# Minibinder mutants against ribulose-phosphate 3-epimerase

Target, bacterial ribulose-phosphate 3-epimerase: MKIVPAILTEQLETLRNTLKTAEEFTDYVQIDFMDGLFVPSKSISPKELDGIKTTLACEAHIMVEKPEQYLTELKSFGFKRIIFHYEGDAHPKSVITAIREQGIQAGMAINPETDISEMEDFVSQLDSVLFLSVHPGFYGSTFIPSVLGKIQKFRQIYPATEIGIDGGVGLDNLLRIKASGVNYACVGSRIFLSDDPAGSYREFEVRALGK

Starting binder: DIIERAKALLDSKDPDVKKQMYNLWQEVKKRRAENLTGDEESEEVRKLFEEFQEVFPEYLRRHGLDDYR

In silico complex, binder last:
């Protein structure tokens, strides 16, 4: 199981500084985007990324109602993967096709209440599936343990699909998360708001190697 | 009224306040989905969204939830 540091901010300069920090201890991050419509909070927009540079490989987790509106800017930044939500106001097949035609990996996220059966028609076209273990955009949300059962069921049906989990990931639940069959876990503030982000990241990595 | 219920949560001590706020957001989204015509939303729905987006940051601040970056 891999640990993916996740970046969520409303400030472009904070994004720039956080990327520089992450470059010191990892080679891959997730950047979160919120439009204030799919979720009640807003972050920096993909349209504000001009002039931001990083050595990191990045994936975008876009908590937005109409993901098609951002694909040009996301491609221009150089994202390796774009993860959009099933629950948005788009036709998933059209979004997946548009992402993959740009040479970018397509991922789909589902909210805790969304059943895996909703993804049945799309899984074969996806490079990854991201399970939200909190309600997206609701800061301070508690980890929803029932999502682990949903992931385990999904892994039994789709043994080869890359699976991520995002929301409320901590050292205390990491081994349960690993046991569910995920390939990676996103960790945000517990890395970037710690006194030692590199040390916190390393602690998560060591724990993920444990039994 | 959804907004008055959201405002009542600003000072709530109920341990379920986070779930209550989430449920109110789901009600807002449901009203928007039910009142769209093409890509156009009604004035009432637009106002509802704007008012909720004004309350939500204050909710985060009063409950100590606004330190996440």
């Amino acid at each position: 199981m891999k640990i993916v540091p996740a970046i969520l901010t409303e400030q472009l300069e904070t994004l720039r500084n956080t990327l520089k920090t992450a470059e010191e201890f990892t080679d891959y991050v997730q950047i979160d985007f919120m439009d204030g419509l799919f979720v009640p909070s807003k972050s920096i927009s993909p349209k504000e990324l001009d002039g931001i540079k990083t050595t990191l490989a990045c994936e975008a987790h876009i908590m937005v109602e109409k993901p098609e509106q951002y694909l040009t800017e996301l491609k221009s930044f150089g994202f390796k993967r774009i993860i959009f939500h099933y629950e948005g106001d788009a036709h998933p097949k059209s979004v997946i096709t548009a992402i993959r035609e740009q040479g970018i990996q397509a991922g789909m996220a589902i909210n805790p209440e969304t059943d895996i059966s909703e993804m049945e028609d799309f899984v074969s076209q996806l490079d990854s599936v991201l399970f939200l273990s909190v309600h997206p955009g609701f800061y301070g949300s508690t980890f929803i343990p029932s999502v682990l059962g949903k992931i385990q069921k999904f892994r039994q049906i789709y043994p080869a699909t890359e699976i991520g989990i995002d929301g409320g990931v901590g050292l205390d639940n990491l081994l349960r998360i690993k046991a569910s069959g995920v390939n990676y876990a996103c960790v945000g503030s517990r890395i970037f708001l710690s006194d030692d982000p590199a040390g916190s990241y390393r602690e998560f990595e060591v724990r993920a190697l444990g039994k | 009224d959804i907004i008055e219920r959201a405002k009542a949560l600003l000072d709530s001590k109920d341990p379920d306040v986070k779930k209550q706020m989430y449920n109110l957001w789901q009600e807002v989204k449901k009203r928007r989905a039910e009142n769209l015509t093409g890509d156009e939303e009604s004035e009432e729905v637009r106002k509802l969204f704007e008012e909720f987006q004004e309350v939500f940051p204050e909710y985060l601040r009063r409950h100590g939830l606004d330190d996440y970056r």

Every structure and effect described here is computed rather than measured.

## Y22D/Y68F

Should Y22D/Y68F be made in the starting binder, our first template, predicted recognition of the target will deteriorate sharply. Binder Y22, in helix 2, hydrogen-bonds to target E113 and rests against H135 and F138, while the binder's loop residue Y68 meets target Y139. The mutant cannot be placed reliably. Aspartate near acidic E113 is a plausible cause, though neither mutation is isolated. The template stays.

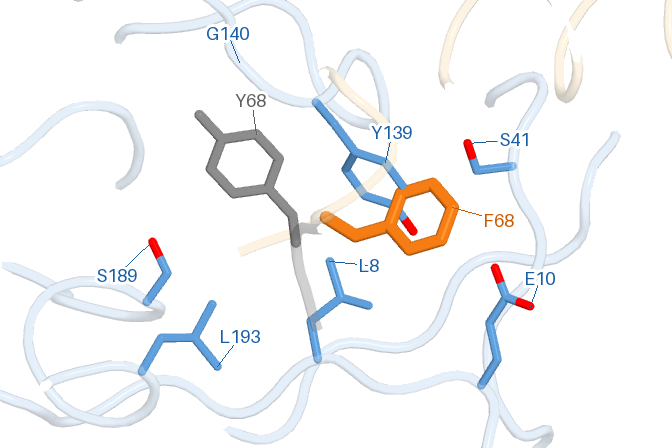
Y68F overlaid on the template's pose near target L8 and Y139, with the old side chain gray, the new one orange and target residues blue. Throughout, dashed lines are the polar contacts of just the one model drawn; the description keeps to bonds found in a majority of the models.

## W25K/Q53D

For the W25K/Q53D mutant, predicted binding falls steeply. Binder W25, in helix 2, covers target L37, V39, P40 and F138, and binder Q53, in helix 3, hydrogen-bonds to the backbone of target G36. No dependable complex emerges, perhaps because lysine suits that nonpolar patch poorly and aspartate cannot donate a hydrogen bond. Neither is kept.

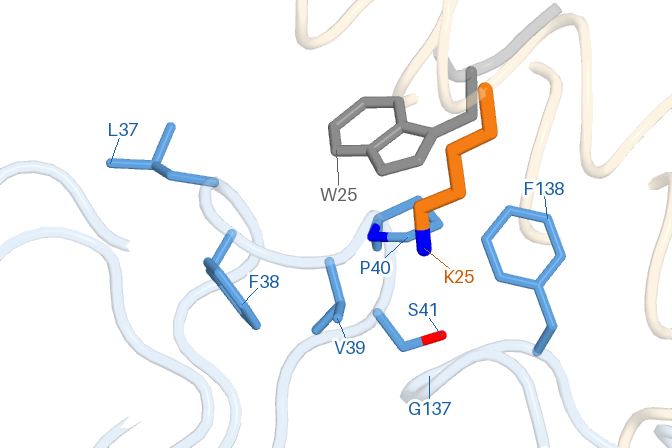
W25K overlaid on the template's pose beside target L37, V39, P40 and F138.

## Y22R/F56R

Here Y22R/F56R is examined, and modelled binding is greatly diminished. Both original binder rings touch target F138, with F56 also reaching target P40 from helix 3. The mutant's placement is uncertain, but two charges probably make poor substitutes for rings around a hydrophobic side chain. The template is unchanged.

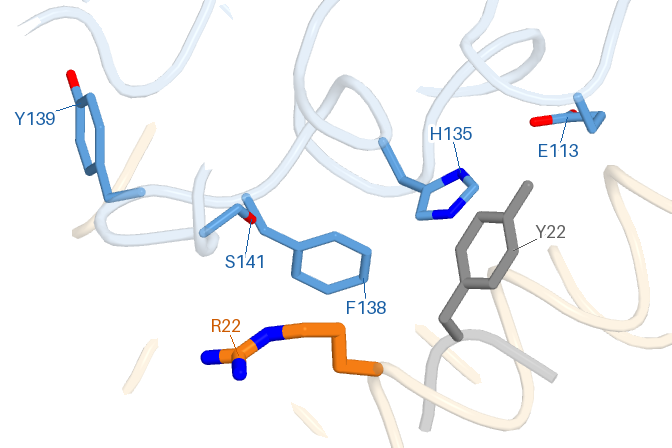
Y22R near target E113, H135 and F138.

## K29R/D66S

In silico, K29R/D66S should raise affinity. Binder K29, in helix 2, hydrogen-bonds to the backbone of target F38. Arginine instead lies against F38, forms a salt bridge with target E65 and hydrogen-bonds to the backbone of target E87. Binder R32 gives up its own bridge to E65, while binder W25 takes over bonding to the F38 backbone. Binder M21 and Y22 gain packing against target F138 and E113, respectively.

Binder position 66 makes no lasting contact either way, so arginine's reach and extra hydrogen-bond donors are the likelier explanation. Both mutations enter the template.

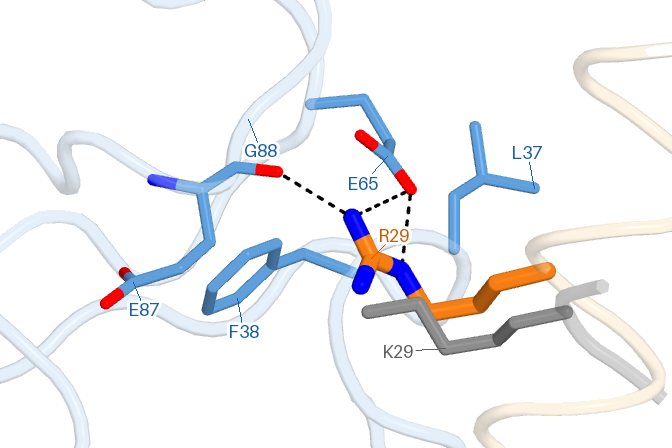
K29R with target F38, E65 and E87.

## R32L/R69V

The R32L/R69V mutant is one to drop, as it is predicted to bind far worse. Binder R32 only grazes target L37 and E65, and leucine finds no regular partner. At the binder's terminus, R69 rests on target L193, whereas valine meets target E10. Binder D39 also loses its salt bridge to target K66. Removing two positive charges near target glutamates may contribute.

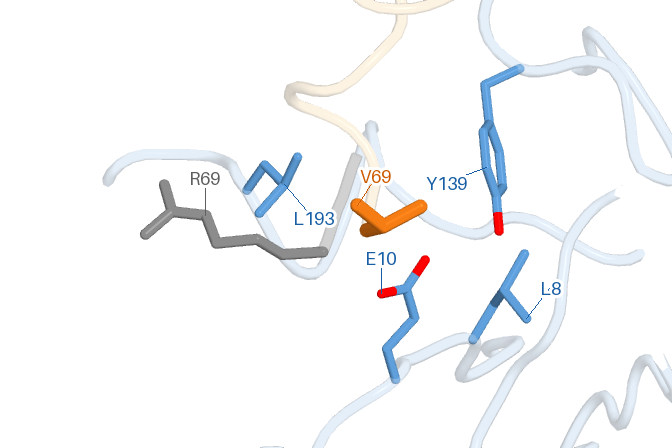
R69V near target E10 and L193.

## D39A

Should D39A be made, recognition is expected to continue essentially unaltered. Alanine removes the salt bridge between this binder loop and target K66, suggesting that the pair adds little, as is common for charges exposed to water. The template keeps D39.

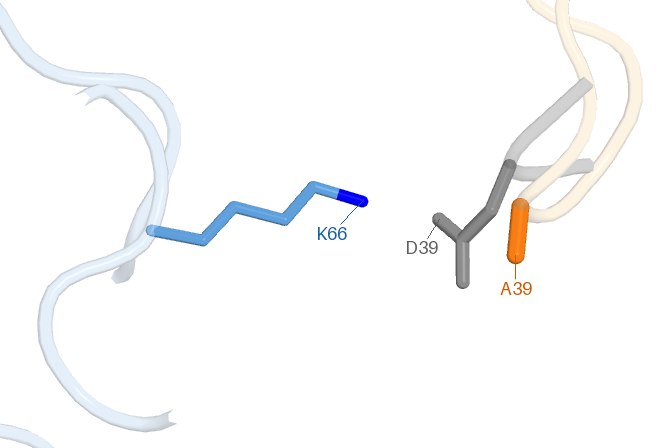
D39A beside target K66.

## R29Y/Y68V

For R29Y/Y68V, computed binding deteriorates severely. Tyrosine cannot reproduce binder R29's salt bridge with target E65, and valine has less reach toward target Y139 than binder Y68. Either loss could matter, but the mutant yields no trustworthy arrangement to inspect. Both are discarded.

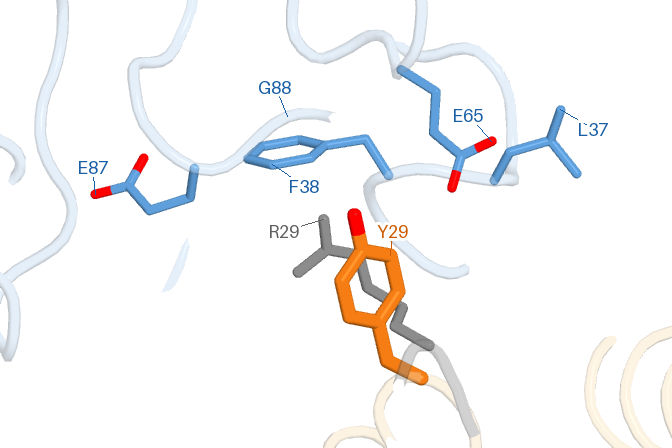
R29Y near target F38, E65 and E87.

## F56I/L60F

Here F56I/L60F, in helix 3, is examined, and predicted binding is diminished. Binder I56 still touches target P40 and F138, and binder F60 adds F138 to leucine's contact with target Y139. That packing does not explain the decline, although binder D67 now approaches target E10, where like charges may repel. The template stays.

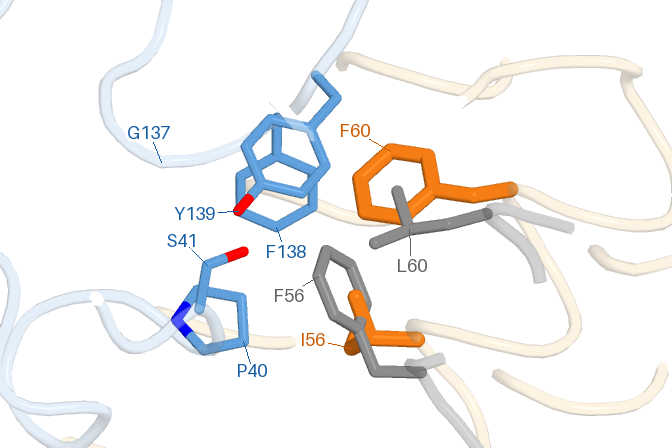
F56I/L60F with target P40, F138 and Y139.

## R29D/R69E

In silico, R29D/R69E should lower affinity drastically. In the template, binder R29 pairs with target E65 and binder R69 leans on target L193. With both charges reversed, no reliable complex is modelled. Repulsion between binder D29 and the target's E65 and E87 is a reasonable suspect, though R69E may share the blame. Neither is retained.

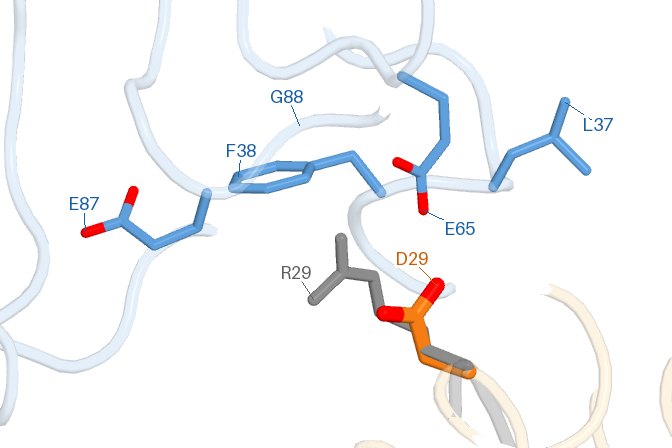
R29D overlaid on the template's pose near target F38, E65 and E87.

## F49R

The F49R mutant is a keeper, predicted to bind far better. This helix 3 position touches target L37 before and after, so the contact does not require a ring. Binder Q53 gains a hydrogen bond to the backbone of target P40. Arginine may let the helix settle more favorably, but these modest changes do not fully explain so large a gain. This becomes the template.

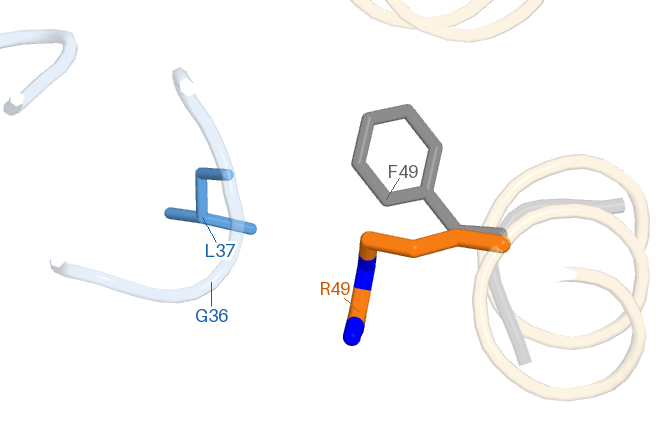
F49R beside target G36 and L37.

## M21V/F56M

Should M21V/F56M be made, modelled recognition will deteriorate. Binder position 21 still contacts target F138, and position 56 still contacts target P40 and F138, but binder W25 loses touch with F138. A shorter valine and a flexible methionine may fit this patch less snugly. The pair is set aside.

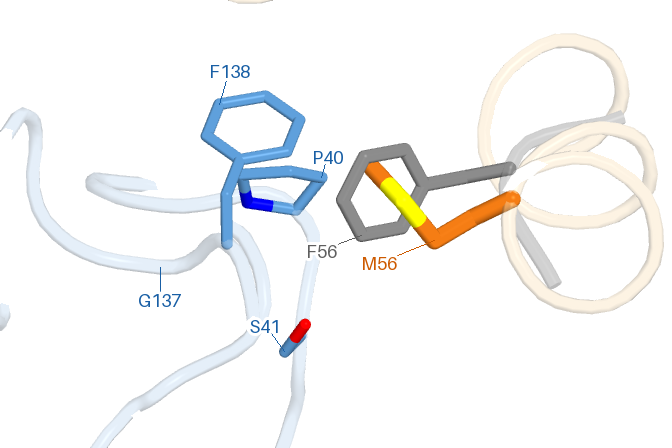
F56M with target P40 and F138.

## D39E

For D39E, predicted binding remains about the same. The longer binder side chain still touches target K66 but loses the salt bridge. As with alanine, that bridge appears dispensable, and D39 stays.

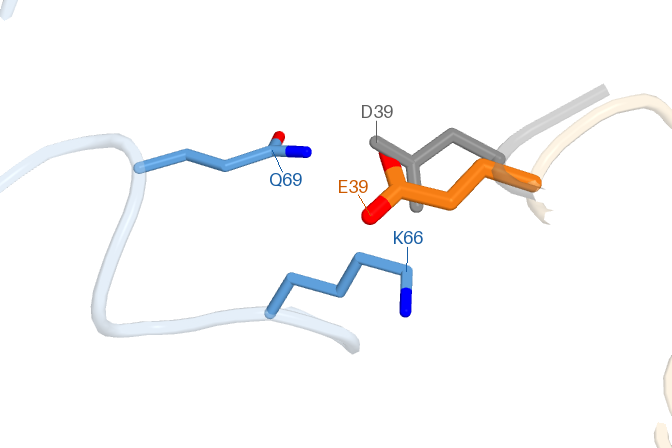
D39E near target K66 and Q69.

## K18V/Y59F

Here K18V/Y59F is examined, and computed binding is enhanced. Binder K18, in helix 2, only brushes the target loop around F138, whereas valine sits against F138 and S141. Binder Y59, in helix 3, has no persistent contact, but phenylalanine reaches target F138. Both mutations remove polar groups, which plausibly suits that ring, though their shares cannot be separated.

Binder Y22, L65 and Y68 also gain contacts with target P136, S141 and L8, respectively. Binder W25 again parts from F138, so that contact seems inessential. Both mutations join the template.

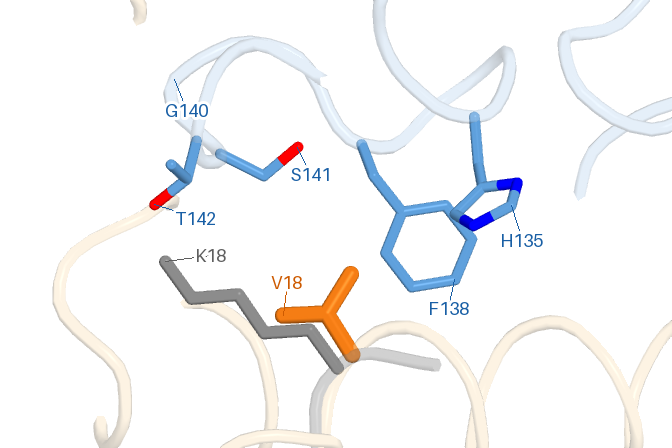
K18V beside target F138, G140 and S141.

## K19Q/R29F

In silico, K19Q/R29F should lower affinity. Binder K19 scarcely reaches target H135, while glutamine touches it and forms a hydrogen bond. Binder F29 lies against target L37 and F38 but lacks arginine's links to E65 and the E87 backbone. Those losses seem to outweigh the gains, even though binder R32 resumes its bridge to target E65. The template stands.

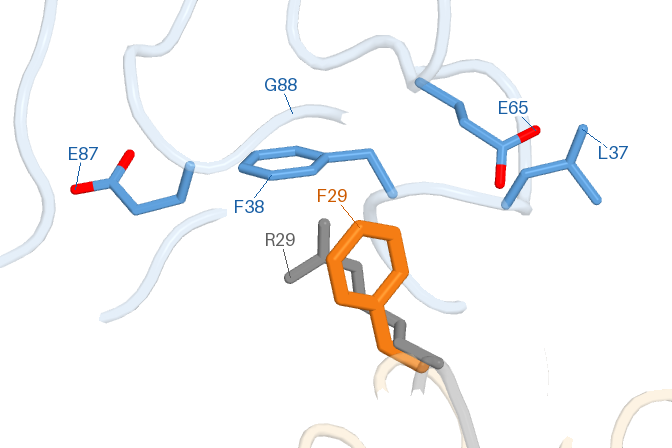
R29F with target L37, F38, E65 and E87.

## F56I

The F56I mutant brings no clear gain or loss in predicted binding. Isoleucine keeps target P40 but loses F138, which binder L60 now touches. Binder Q53 gains packing on P40 as binder F52 loses it, and binder K19 meets target H135. Neighbors apparently compensate. This points toward L60F in the earlier paired decline, although the template has since changed. F56 is retained.

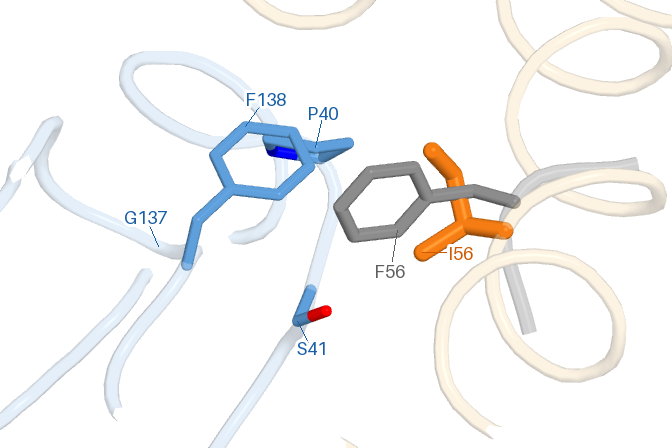
F56I near target P40 and F138.

## What the predictions favor

The best design carries K18V/K29R/F49R/Y59F/D66S and is predicted to bind far better than the start, with a confidently modelled interface.

Final binder: DIIERAKALLDSKDPDVVKQMYNLWQEVRKRRAENLTGDEESEEVRKLREEFQEVFPEFLRRHGLSDYR

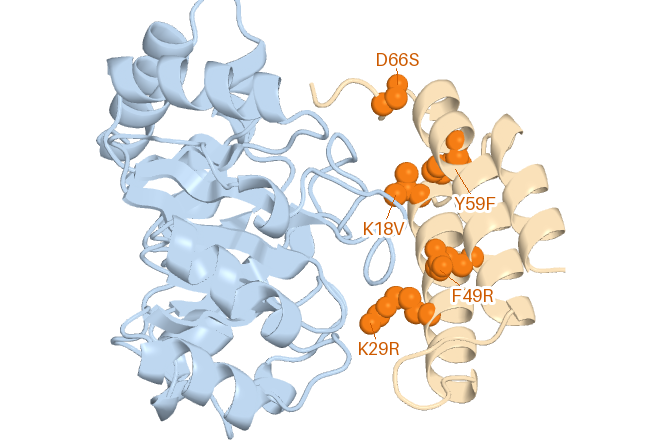
The final complex, with the target pale blue, the binder pale orange and side chains that differ from the start as orange spheres.

The predictions favor nonpolar cover for two target loops. Binder V18, M21, Y22, F56 and F59 surround target F138, with Y22 also hydrogen-bonding to target N111 and E113, and binder Y68 covering nearby target Y139. Binder W25 spans target L37 through P40, helped at P40 by binder F52 and F56. Position 56 tolerates isoleucine in the final template.

Beside this packing, they favor arginine at binder position 29, reaching target E65 and the E87 backbone, and glutamine at 53, bonding to the backbone of target G36 and P40. Arginine at binder position 49 gives the clearest single gain, while the salt bridge from binder D39 appears optional.

They disfavor charged replacements for binder Y22, W25 and F56, acidic or aromatic residues at 29, and losing R32 and R69 together, although each of these warnings rests on paired mutations.